# Side-chain replacements in a minibinder against a Microbulbifer CBS domain protein

A loop arginine stood out in the target site, facing a cluster of charged binder side chains. The target was a CBS domain-containing protein from Microbulbifer, and the site also took in strand residues, a helix face and neighboring loops. The binder was a helical miniprotein of 67 residues. All structures and binding outcomes described here came from computation, and none was measured in an experiment.

Target sequence: MKNLNVLQLHEFDKLVFPDEFSELSLDSPALSFMSDFKSHHPALLTRSVSALDAAQVMQAGHLSALLVLDREGVFTGLLTADDISYQRVMQRVAEGVPRQELTVGDLMRARSELKILSYQQVEKSSIRDVLEAMRRQGQRDCLVVDLHNHHVRGLICASEVGKRLHADIQINAVPTFADIQRAVSPAH

Starting binder sequence: MSLKELFRELGAENDPSFYYALSKFLERQRDGEPEAGDEALRRYFSMKGKDPEKNLRRVKEWFEERR

Folding the sequences together gives this model.
Amino acid sequence: MKNLNVLQLHEFDKLVFPDEFSELSLDSPALSFMSDFKSHHPALLTRSVSALDAAQVMQAGHLSALLVLDREGVFTGLLTADDISYQRVMQRVAEGVPRQELTVGDLMRARSELKILSYQQVEKSSIRDVLEAMRRQGQRDCLVVDLHNHHVRGLICASEVGKRLHADIQINAVPTFADIQRAVSPAH
Amino acid sequence: MSLKELFRELGAENDPSFYYALSKFLERQRDGEPEAGDEALRRYFSMKGKDPEKNLRRVKEWFEERR
């Protein structure tokens, strides 16, 4: 049994609010940037939903990413704003697939293509460490997996990292982790 | 009615579990099993303490408008 010291409130003890803790830096814990699926329901769609419907859901819900399930409820892929961008959709249309026939399953990154970091390492890391680990992967997102329990525990999106670090992004595309690292790291 | 207006009317604008229920509804409409899709939405609204038949009717009105 642990003994707890019961103390009086001191006149210097201040009430704090969430916005006093909202400023993040490269040295902030990586978990502060993760969408944690133990705390929040992930945004989900099924793979058979049309790409047009998925785009409307993402726009209406202000979503940067969706996890994709098959009909049986098994996690099969990840759909991000880049995956359903006008450029990506038109590329598939140019290959002869009618735009109205494209589905989430056609555009998503399949489970086998996803790059991950272990939760065990991420929980001990800064966001600087995540950016360095991911800089050569060409990816815009990263799943965080609890390797001991085999749980997809969360998601880190480069665009959201950049927003929260107030990165000055000078490109016309959805940023990769490398783009964010370049924007927030002092040169020289 | 736009999808964004539908989300707002249903009180589901920031509720990811609604997006999953809606996706099952759309999938089952496509698969010719509309009652299973209806039930997914009824269950969602019931879990959120909302009138399942009123809100399901609104989703169906939105769905029919886009046909």

In the starting complex, binder helix 2 ran from target H41, along the strand L44 to T46, to S48 and R71. Binder helix 1 lay against the target helix bearing Q56, V57 and A60. Each design was made from the current lead, the best sequence up to that point, and compared with it. Replacements were carried forward only when a design became the current lead.

## The flanking helices and the start of helix 2

Design 1, R57->E, was predicted to bind worse than the starting sequence. Binder R57 lay in helix 4 and had no persistent contact with the target, yet with glutamate there the binder could not be placed reliably. The contacts did not explain this, although the charge reversal might have affected the binder's own fold.

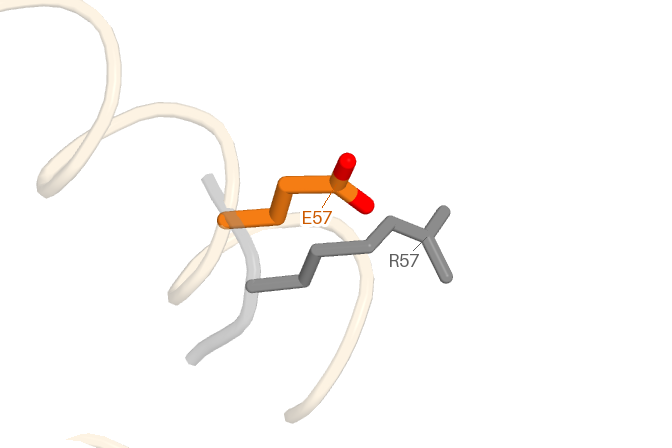
The site of R57->E, with no target residue near enough to draw; close-ups show the old side chain in gray, the new one in orange and target residues in blue. Only one of the repeated predictions is pictured each time, with dashes for its possible hydrogen bonds; some don't hold up in repeat predictions, and the text doesn't count them.

Design 2 combined K4->E + F7->M + P16->N, and computed binding went up sharply. In helix 1, E4 rested against target A60, where lysine had only grazed A60 and H62, while M7 touched A60 more lightly than phenylalanine had. In helix 2, N16 kept proline's contacts with target H41 and A43, added P42, and hydrogen-bonded to the H41 backbone, which a proline side chain cannot do. Elsewhere, binder Y19 gained a hydrogen bond to the backbone of target G61, and binder E27 lost its packing against target T46. The gain could not be assigned to any one replacement from this comparison, and all three entered the current lead.

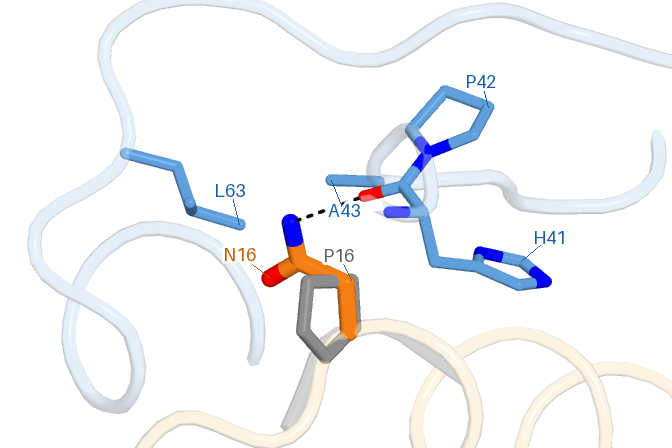
P16->N beside target H41, P42, A43 and L63.

In design 3, E4->R was strongly disfavored by the calculation. Glutamate had lain against target A60, whereas the arginine variant had no dependable binding mode. Lysine at this position had been compatible with a defined interface in the starting binder, so arginine's bulk may have mattered as well as its charge.

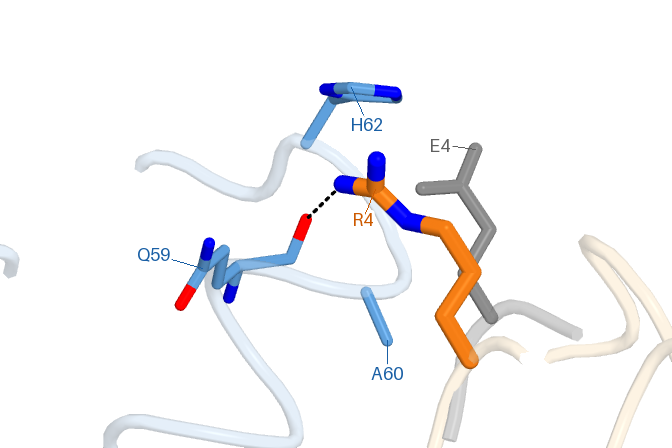
E4->R near target Q59, A60 and H62.

## Helix 2 along the target strand and loops

Design 4 carried L22->I, which was predicted to impair binding. Neither side chain made lasting contact with the target. Binder Y19 and E27 gained packing against target G61 and T46, respectively, so the contacts gave no reason for the decline. One possibility is that isoleucine, which branches close to the backbone, suited this part of the helix less well.

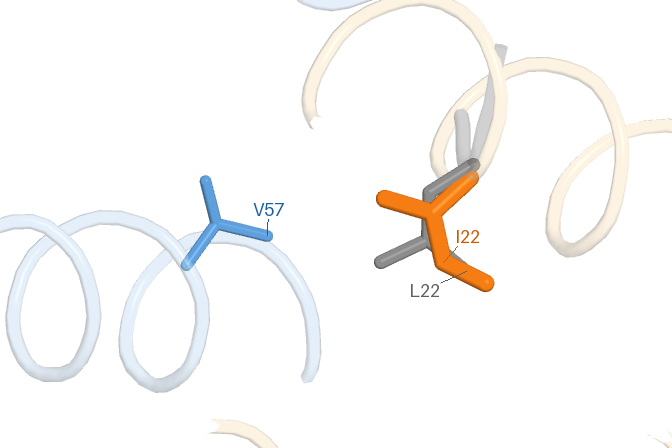
L22->I, shown with target V57.

With E27->K + R30->K + E33->K, design 5 was far inferior by the score. In the current lead, E27 had contacted and hydrogen-bonded to target S48, R30 had bonded to the S48 backbone, and the loop residue E33 had formed a salt bridge with target R71. The variant yielded no trustworthy complex. Turning two acids into lysines near R71 plausibly exchanged attraction for repulsion, but the individual effects were not separated.

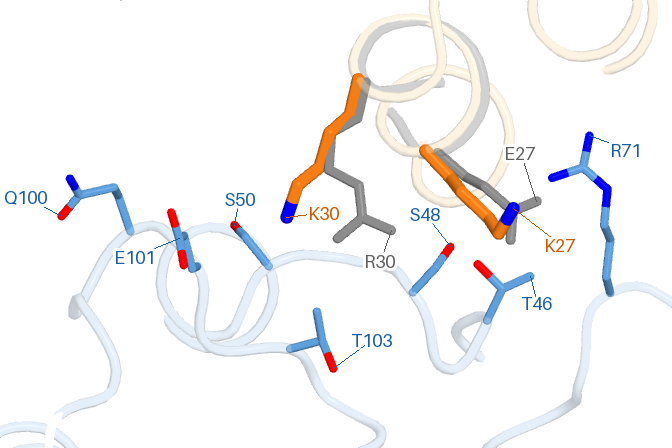
E27->K and R30->K laid onto the earlier design's pose, near target T46, S48, S50, R71 and E101.

Design 6, Y19->I, was predicted to bind much better and became the current lead. Tyrosine had contacted target V57 and L63 and bonded to the G61 backbone, while isoleucine kept only the V57 contact. Farther along helix 2, however, new hydrogen bonds joined binder S23 to target T46, binder E27 to the target S48 backbone, and binder R30 to the target E101 backbone. Binder Y20 lost its contact with T46. The smaller hydrophobic side chain may have let the helix settle into a position better suited to these polar interactions.

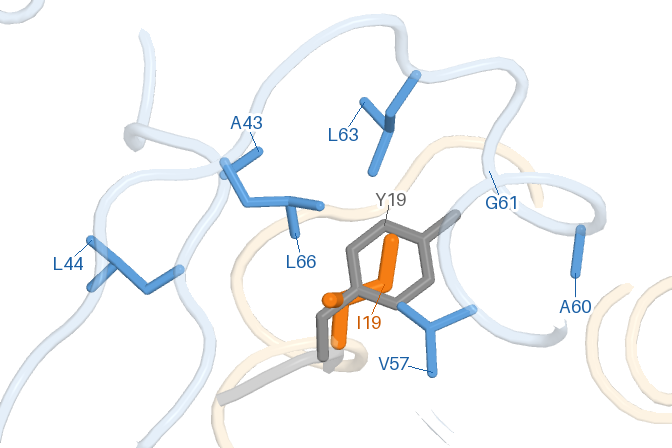
Y19->I among target L44, V57, A60, G61 and L63.

For design 7, S23->A, computed binding fell steeply. Serine had sat against target L45 and hydrogen-bonded to both the backbone and the side chain of T46. With alanine, the binder's position became uncertain. Because alanine favors helices and differs from serine only by the hydroxyl, the loss of that group's bonds was the likeliest cause.

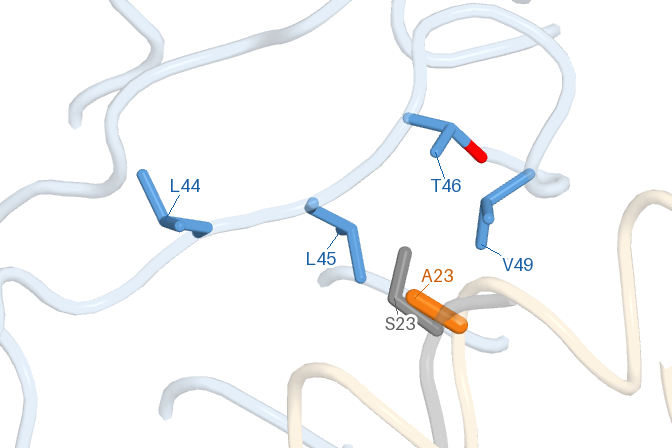
S23->A opposite target L44, L45, T46 and V49.

Design 8 introduced D31->L, which was predicted to improve binding. Aspartate had formed a salt bridge with target R71, whereas leucine lay against both R71 and S48, and binder R28 ceased to pack against R71. An exposed salt bridge competes with water and often contributes little, so nonpolar contact with the long arginine side chain may have been worth more. L31 was retained in the current lead.

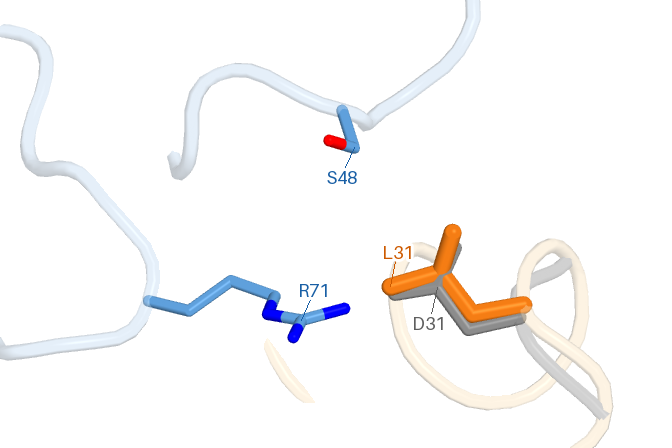
D31->L next to target S48 and R71.

## The H41 loop and the target helix

Design 9, N16->D, was predicted to bind much worse. Asparagine had nestled against target H41, P42 and A43 and bonded to the H41 backbone, but no reliable arrangement emerged with aspartate. The two side chains are similar in shape, yet aspartate is charged and cannot donate a hydrogen bond. Since proline had occupied this site without the bond, the cost probably included placing a carboxylate against the loop.

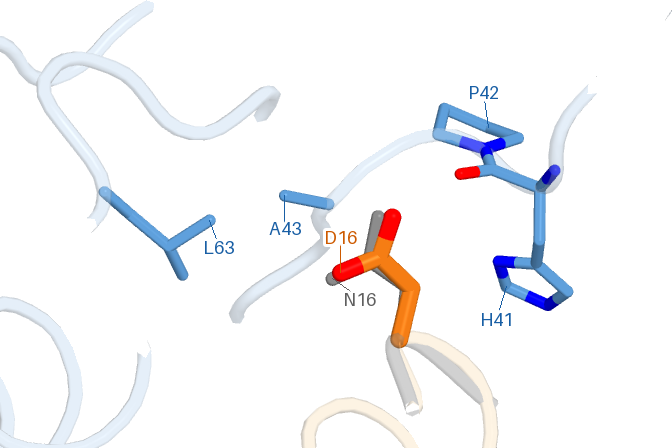
N16->D laid onto the earlier design's pose, with target H41, P42, A43 and L63.

In design 10, L26->Y lowered computed binding by a large margin. Leucine had reached from helix 2 to target D53, and the tyrosine variant could not be positioned with confidence. The longer, rigid aromatic side chain may have been too large for the space against the target helix.

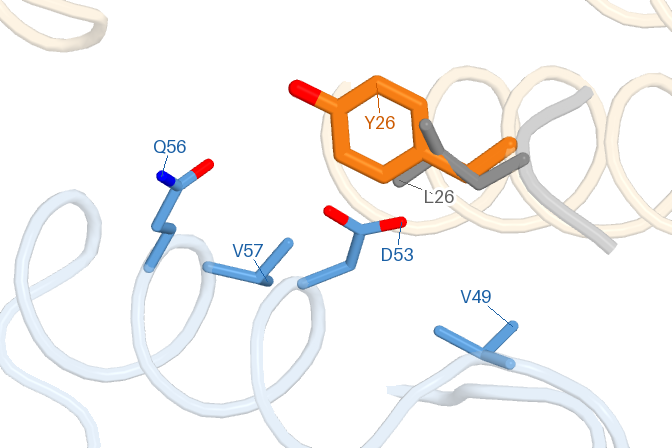
L26->Y facing target V49, D53, Q56 and V57.

Design 11 restored the starting residue through N16->P and was inferior by the score. Proline still touched target H41 but lacked the backbone hydrogen bond and the contacts with P42 and A43. This reversion isolated position 16 and suggested that asparagine had supplied part of the gain in design 2. The penalty was milder than for aspartate, consistent with a misplaced charge costing more than a missing bond.

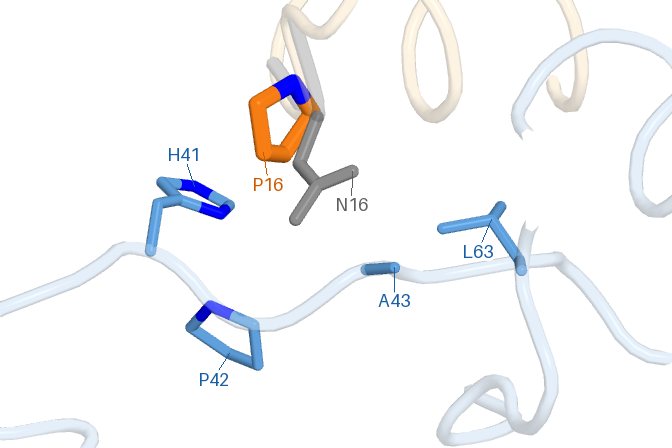
N16->P alongside target H41, P42, A43 and L63.

Design 12, L3->Y + L31->Q + E33->A, was heavily disfavored by the calculation. In the current lead, L3 had fitted against target Q56, V57 and A60, L31 had covered S48 and R71, and E33 had only marginal contact with R71. The variant's binding mode was unresolved. Crowding at position 3 or reduced hydrophobicity at position 31 could each have contributed, but none of these replacements was examined alone.

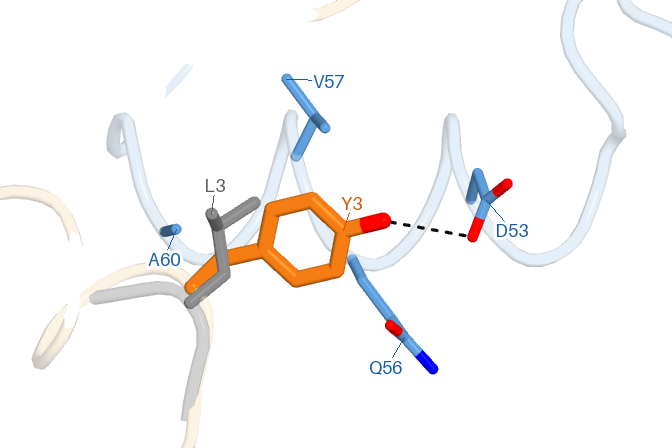
L3->Y against target D53, Q56, V57 and A60.

The replacement in design 13, I19->N, was predicted to impair binding. Asparagine still contacted target V57, while packing against target T46 passed from binder E27 to binder Y20. A polar amide was presumably a poorer partner for valine. Taken with the tyrosine comparison, this pointed to a preference for a compact, nonpolar side chain at position 19.

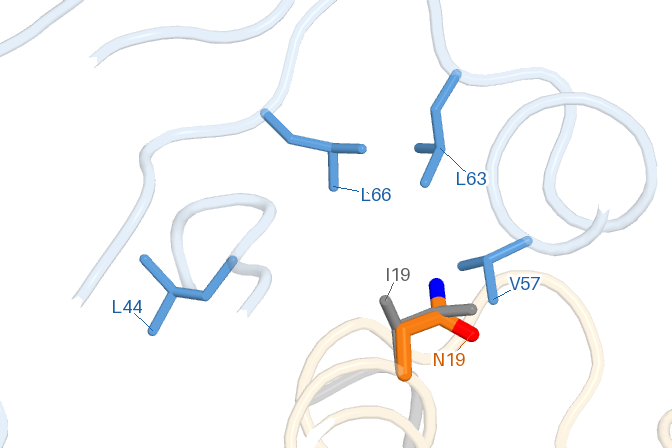
I19->N with target L44, V57, L63 and L66.

## The polar patch at T46 and S48

Design 14, E27->R, was predicted to bind far worse. Glutamate had lain against target T46 and S48, hydrogen-bonding to both side chains and to the S48 backbone. With arginine, no credible complex was obtained. Its side chain donates hydrogen bonds instead of accepting them and would bring positive charge near target R71, either of which could explain the result.

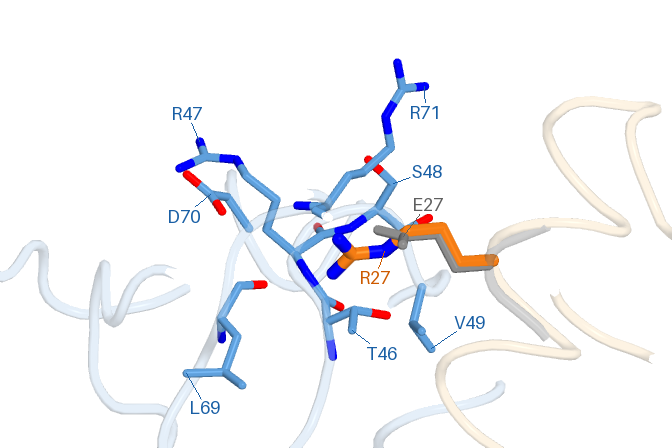
E27->R laid onto the earlier design's pose, near target T46, R47, S48 and R71.

With E27->Q in design 15, computed binding also dropped greatly. Glutamine preserved the size of glutamate and some capacity to accept hydrogen bonds from target T46 and S48, yet the binder's placement was no longer reliable. This implied that the patch called for the carboxylate itself, for its charge, its paired acceptor oxygens or both.

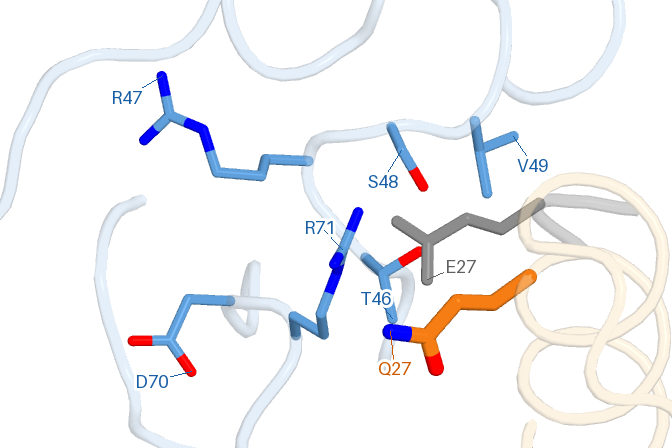
E27->Q beside target T46, R47, S48 and R71.

Design 16 carried E27->H and proved markedly inferior by the score. The glutamate's network with target T46 and S48 gave way to an ill-defined complex. Histidine is shorter and mostly neutral, and like the other replacements here it probably could not reproduce the bonding of a carboxylate.

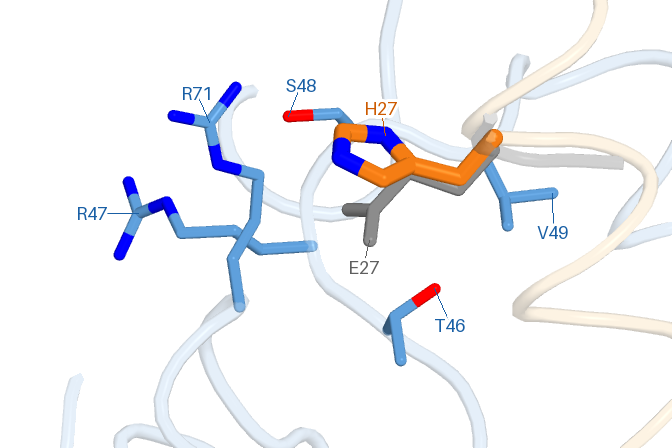
E27->H laid onto the earlier design's pose, with target T46, R47, S48 and R71.

## The complete interface

Design 8 was the best overall. It carried K4->E + F7->M + P16->N + Y19->I + D31->L and was predicted to bind far better than the starting sequence, with a confidently modelled interface.

Final binder sequence: MSLEELMRELGAENDNSFIYALSKFLERQRLGEPEAGDEALRRYFSMKGKDPEKNLRRVKEWFEERR

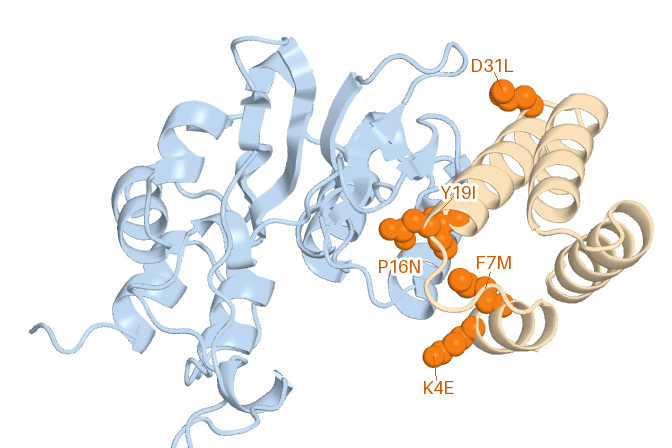
The whole final complex, with the target in pale blue, the binder in pale orange and the side chains that differ from the start as orange spheres.

The predictions favored an interface built on helix 2, with a serine hydroxyl at binder position 23 and a carboxylate at 27 engaging the patch formed by target T46 and S48. Around these, they favored a neutral amide at 16 for the target H41 backbone, a compact hydrophobic residue at 19 for V57, and leucines at 26 against D53 and at 31 against S48 and R71.

Other contacts in the final model were not tested individually. Binder L3 and M7 met the target helix around A60, Y20 lay against target H41, L44 and L69, R30 bonded to the target S48 and E101 backbones, and R66 paired with target D53 and Q56. Binder E4, which contacted target A60 and bonded to H62, was strongly preferred to arginine.

The calculations disfavored losing the hydroxyl at binder position 23 or the carboxylate at 27, as well as aspartate or proline at 16, tyrosine at 19 or 26, and asparagine at 19. They also favored keeping binder L22 and R57 over the alternatives tried, so residues without steady target contacts could not be assumed free to change.